Client: A phenylalanine sits prominently in the site on my target, NADH-quinone oxidoreductase subunit E from Enterobacterales, and both helices of my 74-residue minibinder close around it.

The target sequence is: MNNNKSKFILSKIEEKEINTEKTHYLNSKAASIEALKIIQKHRGWIEDDAIYAIANLLNVTPNEIESIATFYSQIYRKPVGLNIIKYCDSMVCYINGYKSVELEIKNLLKITTGETTKDNKFTLLNTCCLGNCDKAPTIMINDDTYHHITPINIKNILEKY

The starting binder is: SEREKRELVRRFREIERRYRREQRRIFERFIEAVERGDRREIEEVKRMKREAVRRFRRINRYYMRKFIEVERRN

A model of the two together, with the target as the first chain:
Amino acid sequence: MNNNKSKFILSKIEEKEINTEKTHYLNSKAASIEALKIIQKHRGWIEDDAIYAIANLLNVTPNEIESIATFYSQIYRKPVGLNIIKYCDSMVCYINGYKSVELEIKNLLKITTGETTKDNKFTLLNTCCLGNCDKAPTIMINDDTYHHITPINIKNILEKY
Amino acid sequence: SEREKRELVRRFREIERRYRREQRRIFERFIEAVERGDRREIEEVKRMKREAVRRFRRINRYYMRKFIEVERRN
């Protein structure tokens, strides 16, 4: 990181989209979740300066926006890849062989849990429960849910992204 | 035994169902608190989520360990 950091400025498109969402609520504070989603859609994740920019636009404190961002698990507060892989590590998934799937994903992508591939294509995360115990092992990639995952079929699935 | 393994899975699935219901209730309270701008409620709900996640993780580890122990006895 050099010493000349550019000031974070919301784009006109980002401002327009957030201001449109504000009109859906009586209190602009209620638009905080949507504002975070809008910025993440455009930027990939929510940096500190984005928190301040949203707080200023919605006339709320940065602490309030930070509290919302850290609660909502689909808001990422550190750099993440284009595609987010979430695998289930529950006991039911363990019984159904998620460890071999987890290992294959790590081998194919050359990363471990919490890491992003060097080409920024994938980030690998674990989660406690995806709610699909009868179809385990289950993974999510972004908003897509895949069931009955094996070391063989996971390769084909990842190739789609 | 296979009976022991089935009982562990049954118990864990019940705990998992309770955990999912708790997470839904926590999420609903969070959304309502954000819409009202209720800062104290937002922080309380965040604390509840952290505690629920920690508790479920401990239970998950316990049941995985117990399942492995039963497998090893046979």
């Amino acid at each position: 990181m050099n010493n000349n950091k550019s000031k974070f400025i919301l784009s006109k498109i980002e401002e327009k989209e957030i201001n449109t969402e504000k009109t859906h609520y009586l209190n602009s504070k209620a638009a905080s979740i949507e504002a975070l989603k809008i910025i993440q859609k455009h930027r990939g994740w929510i940096e500190d300066d984005a928190i301040y920019a949203i707080a200023n636009l919605l006339n709320v404190t940065p602490n309030e926006i930070e509290s919302i961002a850290t609660f909502y698990s689909q808001i990422y507060r550190k750099p993440v890849g284009l595609n987010i892989i979430k695998y289930c590590d529950s006991m039911v998934c363990y019984i159904n062989g998620y460890k071999s799937v987890e290992l294959e994903i790590k081998n194919l992508l050359k990363i471990t849990t919490g890491e992003t591939t060097k080409d920024n294509k994938f980030t690998l995360l674990n989660t406690c429960c995806l709610g699909n115990c009868d179809k385990a092992p289950t993974i999510m990639i972004n908003d897509d849910t895949y069931h009955h995952i094996t070391p063989i079929n996971i390769k084909n699935i990842l190739e789609k992204y | 035994s296979e009976r022991e393994k089935r009982e562990l899975v049954r118990r864990f699935r019940e705990i998992e169902r309770r955990y999912r219901r708790e997470q839904r209730r926590i999420f609903e309270r969070f959304i309502e608190a954000v819409e009202r701008g209720d800062r104290r409620e937002i922080e309380e709900v965040k604390r509840m989520k952290r505690e629920a996640v920690r508790r479920f993780r401990r239970i998950n580890r316990y049941y995985m360990r117990k399942f492995i122990e039963v497998e090893r006895r046979n």

How do they meet?

Consultant: That is the target's Phe71, surrounded by binder residues Ile26, Phe30, Val45, Lys46 and Lys49. Farther along, the helices cover the target's Met91 and nearby cysteines. All structures and outcomes here are computed predictions, with no experimental check. Each design is compared with the parent sequence, meaning the best binder so far.

Client: What does Ile42Met do? The binder's Ile42, in helix 2, only grazes the target's Ser67.

Consultant: It gives a large predicted gain and becomes the parent sequence. Met42 rests against target Ile68, while binder Phe30 picks up target Tyr72 and binder Lys46 gains a hydrogen bond to target Ser67. The longer, flexible side chain probably reaches a surface that branched isoleucine cannot.

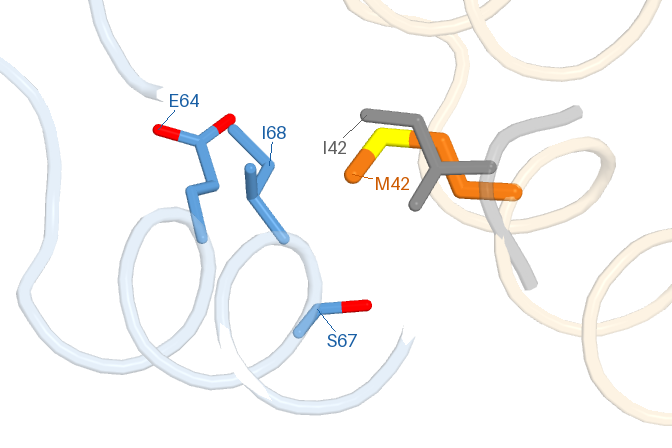
Ile42Met is shown with the old side chain in gray, the new one in orange, and target residues Glu64, Ser67 and Ile68 in blue. Here and below, any dashes link polar atoms that lie close in one sampled model; only those that persist from model to model count as bonds in the text.

Client: And Phe67Trp, where the binder's helix 2 lies against the target's Met91 and Ile95?

Consultant: The prediction is about the same, so the parent sequence stays. Tryptophan keeps both contacts and adds target Tyr94, but the extra ring surface brings no evident benefit.

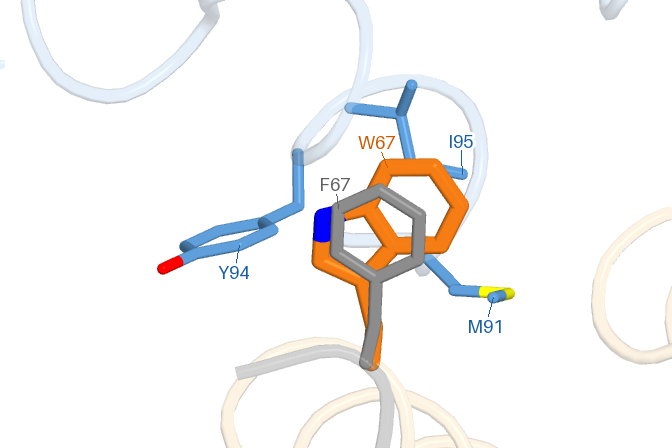
Phe67Trp is shown with target residues Met91, Tyr94 and Ile95.

Client: In helix 1, binder Phe12 touches the target's Ser90, Met91 and Val92. What about Phe12Tyr?

Consultant: The modelled interaction holds level, and the substitution is not kept. Tyr12 forms a hydrogen bond to the target's Met91 backbone but leaves Ser90, and binder Arg20 loses target Cys129. These changes may cancel out.

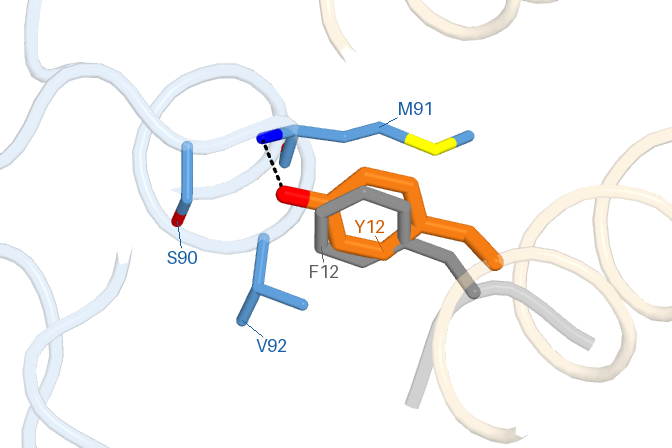
Phe12Tyr appears beside target residues Ser90, Met91 and Val92.

Client: Suppose Phe27His is paired with Phe67Trp. Binder Phe27, in helix 1, meets the target's Phe71 and Tyr72, and Phe67 meets its Met91 and Ile95.

Consultant: This design is more likely to bind, by the model, and both substitutions enter the parent sequence. His27 stays against both target rings and adds a hydrogen bond to Tyr72. Trp67 keeps the old contacts, while binder Met42 slips off target Ile68. Since Phe67Trp alone is neutral, histidine is the likelier cause, perhaps because it offers tyrosine both a flat ring and a polar partner. It may still depend on the tryptophan.

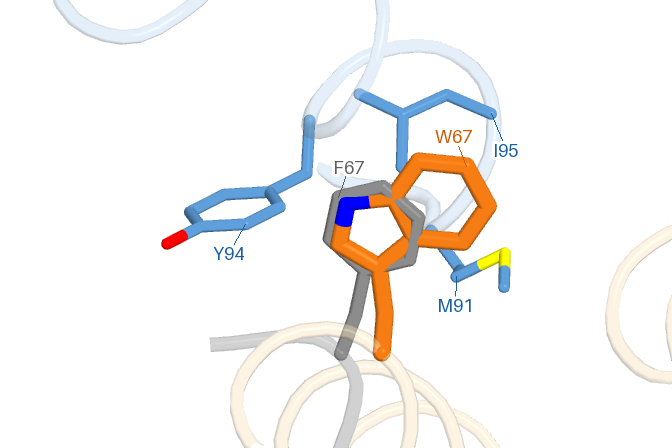
Phe67Trp is drawn with target residues Met91, Tyr94 and Ile95.

Client: How about Glu35Thr with Glu43Asp? Binder Glu35 skims the target's Asn27 and Ala30, and binder Glu43 has a hydrogen bond to target Ser67.

Consultant: There is no clear predicted change, and neither is retained. The Thr35 backbone bonds to target Asn27, but Asp43, presumably too short, loses the bond to Ser67. Binder Val34 also leaves target Lys29. One hydrogen bond may simply be replacing another.

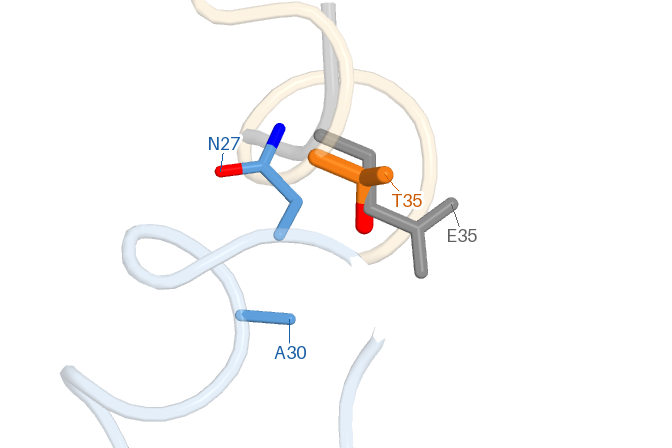
Glu35Thr is shown near target residues Asn27 and Ala30.

Client: Binder Arg13, in helix 1, hardly reaches the target's Val92, Cys133 and Asp134. What happens with Arg13Leu?

Consultant: Predicted binding is much the same, so arginine stays. Leucine settles against target Val92 and Cys133, a reasonable nonpolar match, and the contacts do not explain why that earns nothing.

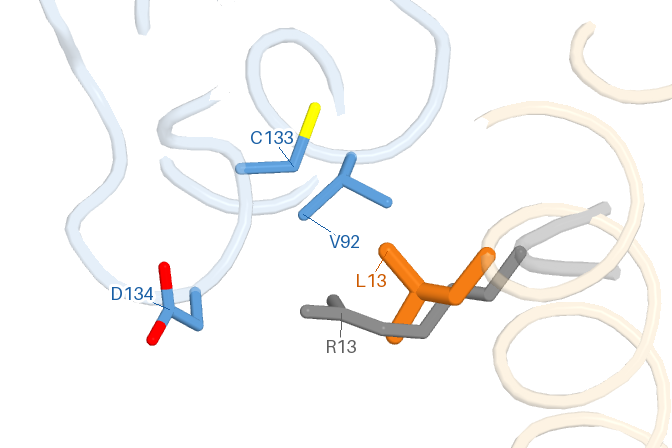
Arg13Leu is shown with target residues Val92, Cys133 and Asp134.

Client: What of Met64Tyr? That binder methionine, in helix 2, lies on the target's Met91 and Tyr94.

Consultant: It comes out even in the model and is set aside. Tyr64 also reaches target Ile95, and binder Asn60 moves against Met91, but the binder's Ile68 loses target Tyr94. The larger ring seems to redistribute contact within the patch.

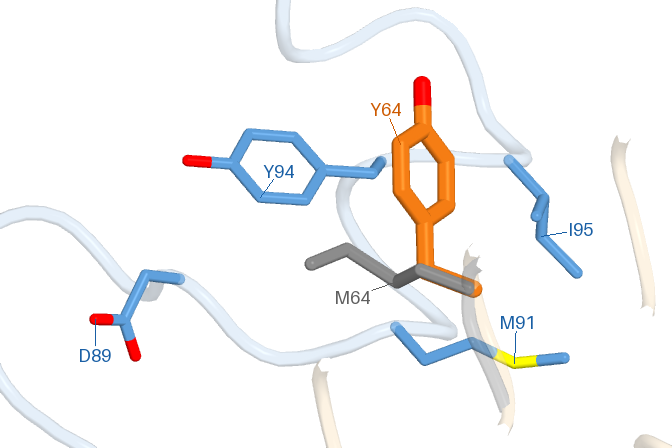
Met64Tyr appears among target residues Asp89, Met91, Tyr94 and Ile95.

Client: And Phe30Leu together with Met42Ser? Binder Phe30 touches the target's Ile68, Phe71 and Tyr72, while binder Met42 now sits against target Ser67.

Consultant: That is a large predicted loss, and the parent sequence stands. The model cannot place the binder reliably, so there are no new contacts to describe. Removing an aromatic ring and shrinking methionine to a small polar residue plausibly strips the nonpolar cover from this target helix. The effect cannot be assigned to either substitution alone.

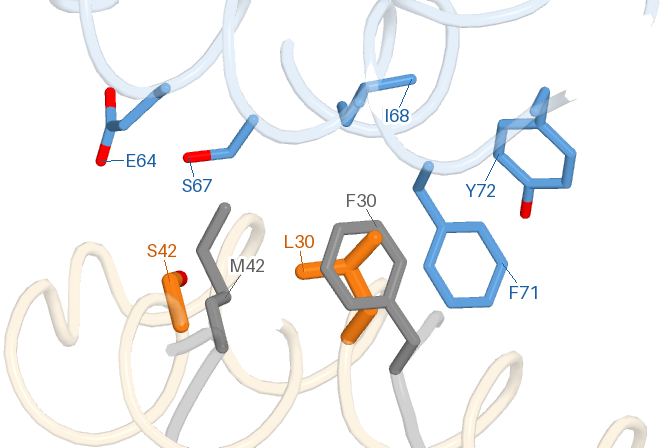
Phe30Leu and Met42Ser are shown with target residues Glu64, Ser67, Ile68, Phe71 and Tyr72.

Client: What about Phe12Met with Val34Asp? Binder Phe12 covers the target's Ser90, Met91 and Val92, and binder Val34 touches its Lys29 and Ile68.

Consultant: The modelled interaction gets weaker, so both are dropped. Met12 keeps only Met91 and Val92, though binder Glu16 gains a hydrogen bond to target Ser90. Asp34 makes a salt bridge and a backbone hydrogen bond with target Lys29 but leaves Ile68. Binder Phe30 loses target Tyr72, and binder Glu43 and Lys46 lose hydrogen bonds to target Ser67. The new polar pairing may pull this region out of position, although either substitution could be responsible.

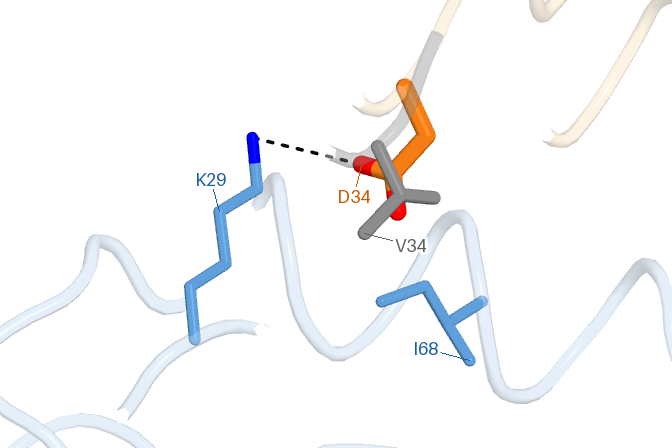
Val34Asp is shown beside target residues Lys29 and Ile68.

Client: Binder Arg39, early in helix 2, leans on the target's Asn63. How does Arg39Leu fare?

Consultant: It is expected to help, and it joins the parent sequence. Leu39 contacts target Asn63 and Glu64. Binder Met42 now meets target Glu64 and Ile68, and binder Lys46 lies against Ser67, though binder Val34 loses target Lys29. Arginine might look the natural neighbor for a glutamate, but compact, helix-friendly leucine may let the helices sit closer.

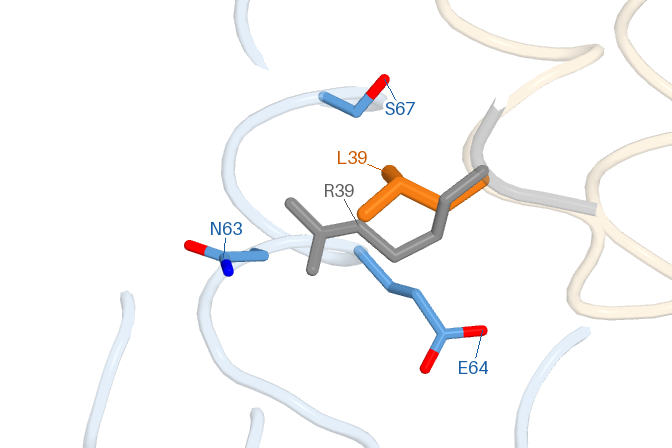
Arg39Leu is drawn with target residues Asn63, Glu64 and Ser67.

Client: What does Arg13Leu do in this parent sequence? The arginine still only brushes the target's Val92, Cys133 and Asp134.

Consultant: Again the prediction hardly moves, and it is not adopted. Leucine touches Val92 and Cys133 as before, while binder Tyr19 loses target Cys129 and binder Leu39 loses target Glu64, possibly offsetting any local benefit.

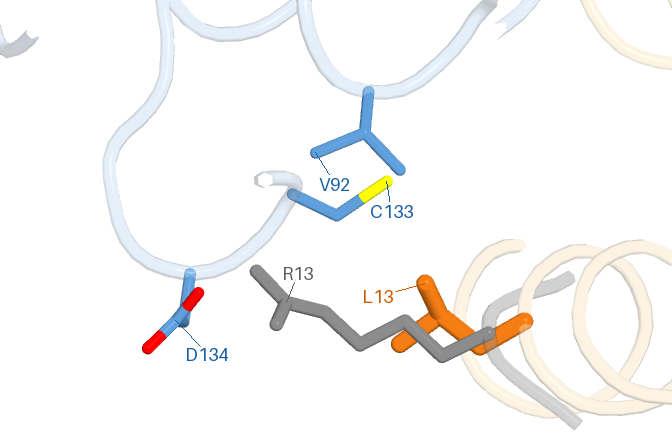
Arg13Leu appears next to target residues Val92, Cys133 and Asp134.

Client: And Glu35Met, at the end of helix 1? The binder's backbone there now has a hydrogen bond to the target's Asn27.

Consultant: It is expected neither to help nor to hurt, so glutamate remains. Met35 preserves that bond and lies against target Asn27 and Ala30, while binder Leu39 loses target Glu64. A backbone bond needs no particular side chain, which may explain the tolerance.

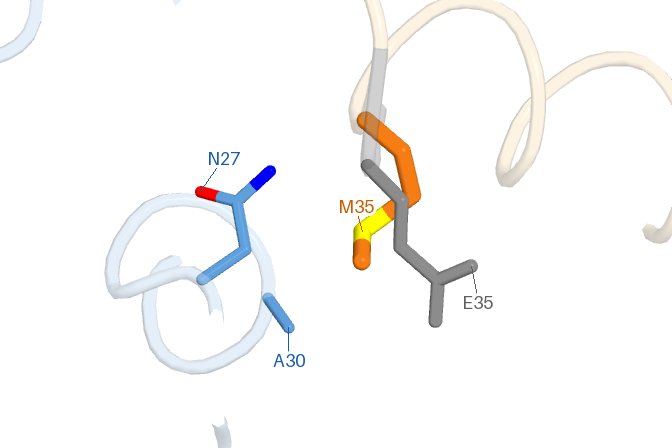
Glu35Met is shown with target residues Asn27 and Ala30.

Client: Binder Tyr63, in helix 2, rests on the target's Met91. What follows from Tyr63His?

Consultant: The design is about as likely to bind, by the model, and tyrosine stays. Histidine makes the same contact, suggesting that either ring can cover this side of the methionine.

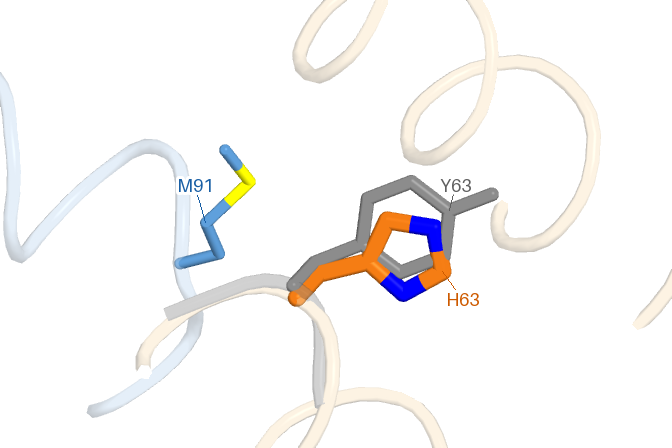
Tyr63His is shown beside target residue Met91.

Client: What about Phe56Met, where the middle of helix 2 meets the target's Cys128?

Consultant: The computed result is essentially unchanged, and so is the parent sequence. Met56 has no consistent target partner, and binder Glu16, Tyr19 and Arg20 all lose target Cys129. That suggests these cysteine contacts contribute little.

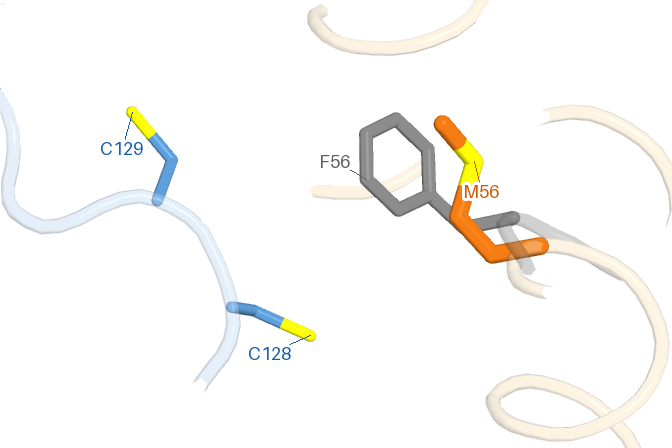
Phe56Met is drawn with target residues Cys128 and Cys129.

Client: And Val34Ser? That binder valine, late in helix 1, currently touches the target's Ile68.

Consultant: There is neither a predicted gain nor a loss, and valine stays. Ser34 gives up Ile68 for a backbone hydrogen bond to target Lys29, and binder Met42 loses target Glu64. Valine's nonpolar contact therefore looks dispensable, and its loss alone probably does not explain the design containing Val34Asp.

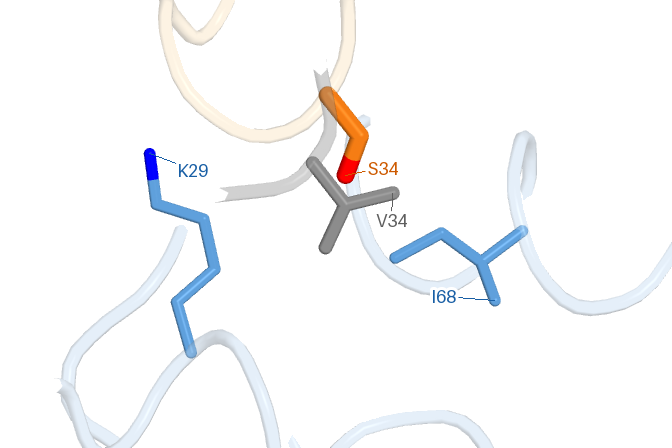
Val34Ser appears with target residues Lys29 and Ile68.

Client: Suppose Glu16Leu accompanies Phe56Met. Binder Glu16, in helix 1, touches the target's Cys129 and Cys133, and Phe56 touches its Cys128.

Consultant: Modelled binding stays comparable, and the pair is not carried forward. Leu16 retains only Cys129, while Met56 does reach Cys128 here. Binder Tyr19 and Arg57 lose target Cys129 and Cys128, respectively. The cysteine patch again seems undemanding.

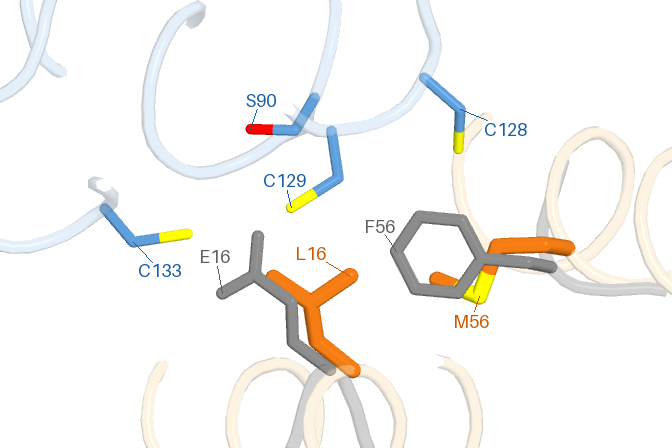
Glu16Leu and Phe56Met are shown with target residues Ser90, Cys128, Cys129 and Cys133.

Client: What if Glu16Leu comes with Tyr63His? The glutamate meets those same target cysteines, and the tyrosine meets target Met91.

Consultant: The prediction is level, so neither is kept. Leu16 touches Cys129 and His63 touches Met91. Binder Val34 regains target Lys29, while binder Tyr19 and Arg20 leave target Cys129 and binder Leu39 leaves target Glu64. The charge at binder position 16 appears unnecessary.

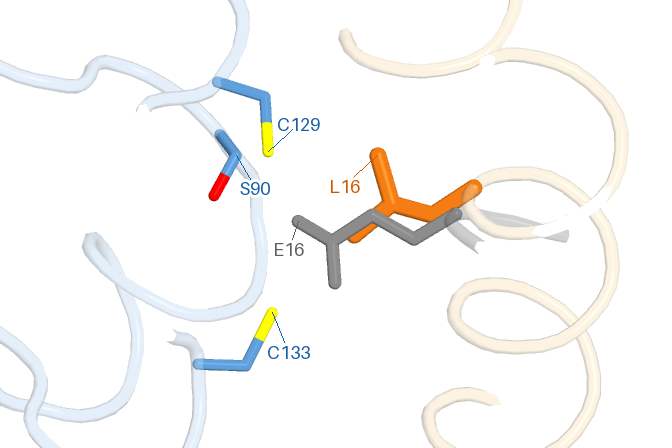
Glu16Leu is drawn with target residues Ser90, Cys129 and Cys133.

Client: Binder Arg20, in helix 1, lies along the target's Cys129 and Gly131. How does Arg20Val do?

Consultant: It makes no appreciable predicted difference, and arginine stays. The short valine scarcely reaches either residue, so close contact there is probably optional.

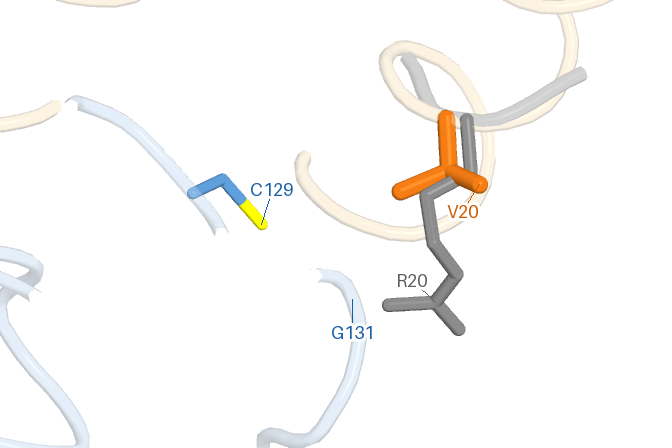
Arg20Val is shown near target residues Cys129 and Gly131.

Client: Which design comes out best overall?

Consultant: The one carrying Phe27His, Arg39Leu, Ile42Met and Phe67Trp. It shows a large predicted gain over the start, and its interface is modelled with confidence.

Its sequence is: SEREKRELVRRFREIERRYRREQRRIHERFIEAVERGDLREMEEVKRMKREAVRRFRRINRYYMRKWIEVERRN

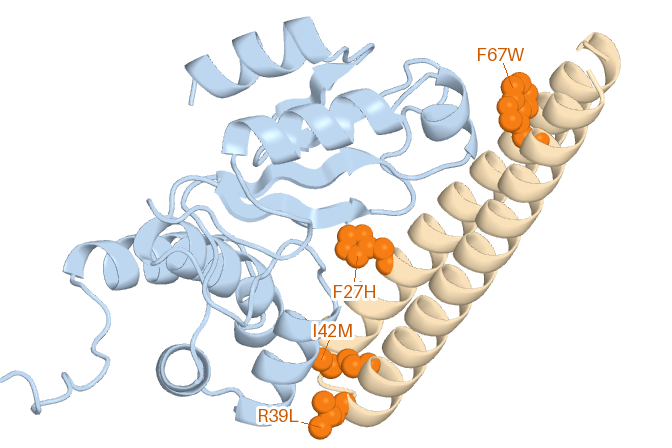
The whole final complex is shown with the target in pale blue, the binder in pale orange, and side chains that differ from the start as orange spheres.

Client: So what does this target want from a binder?

Consultant: The predictions favor a close fit along the target's stretch from Asn63 to Tyr72. On the binder, that means a long nonpolar side chain such as methionine at 42, leucine at 39 and, probably, a ring at 27 that can form a hydrogen bond to target Tyr72. The favored design also keeps Phe30 against the target's Ile68, Phe71 and Tyr72, with binder Glu43, Lys46 and Lys49 supplying hydrogen bonds nearby, though the lysines are never varied.

Around the target's Met91, bulky side chains at binder positions 12, 63, 64 and 67 provide cover, and binder Asn60 bonds to the target backbone. Single substitutions there, or facing the cysteines, leave predicted binding about the same even when they add contacts. The combinations to avoid, by the model, are shrinking binder positions 30 and 42 together and pairing aspartate at 34 with methionine at 12, where a new salt bridge comes with a looser fit around the target's Ser67 and Tyr72.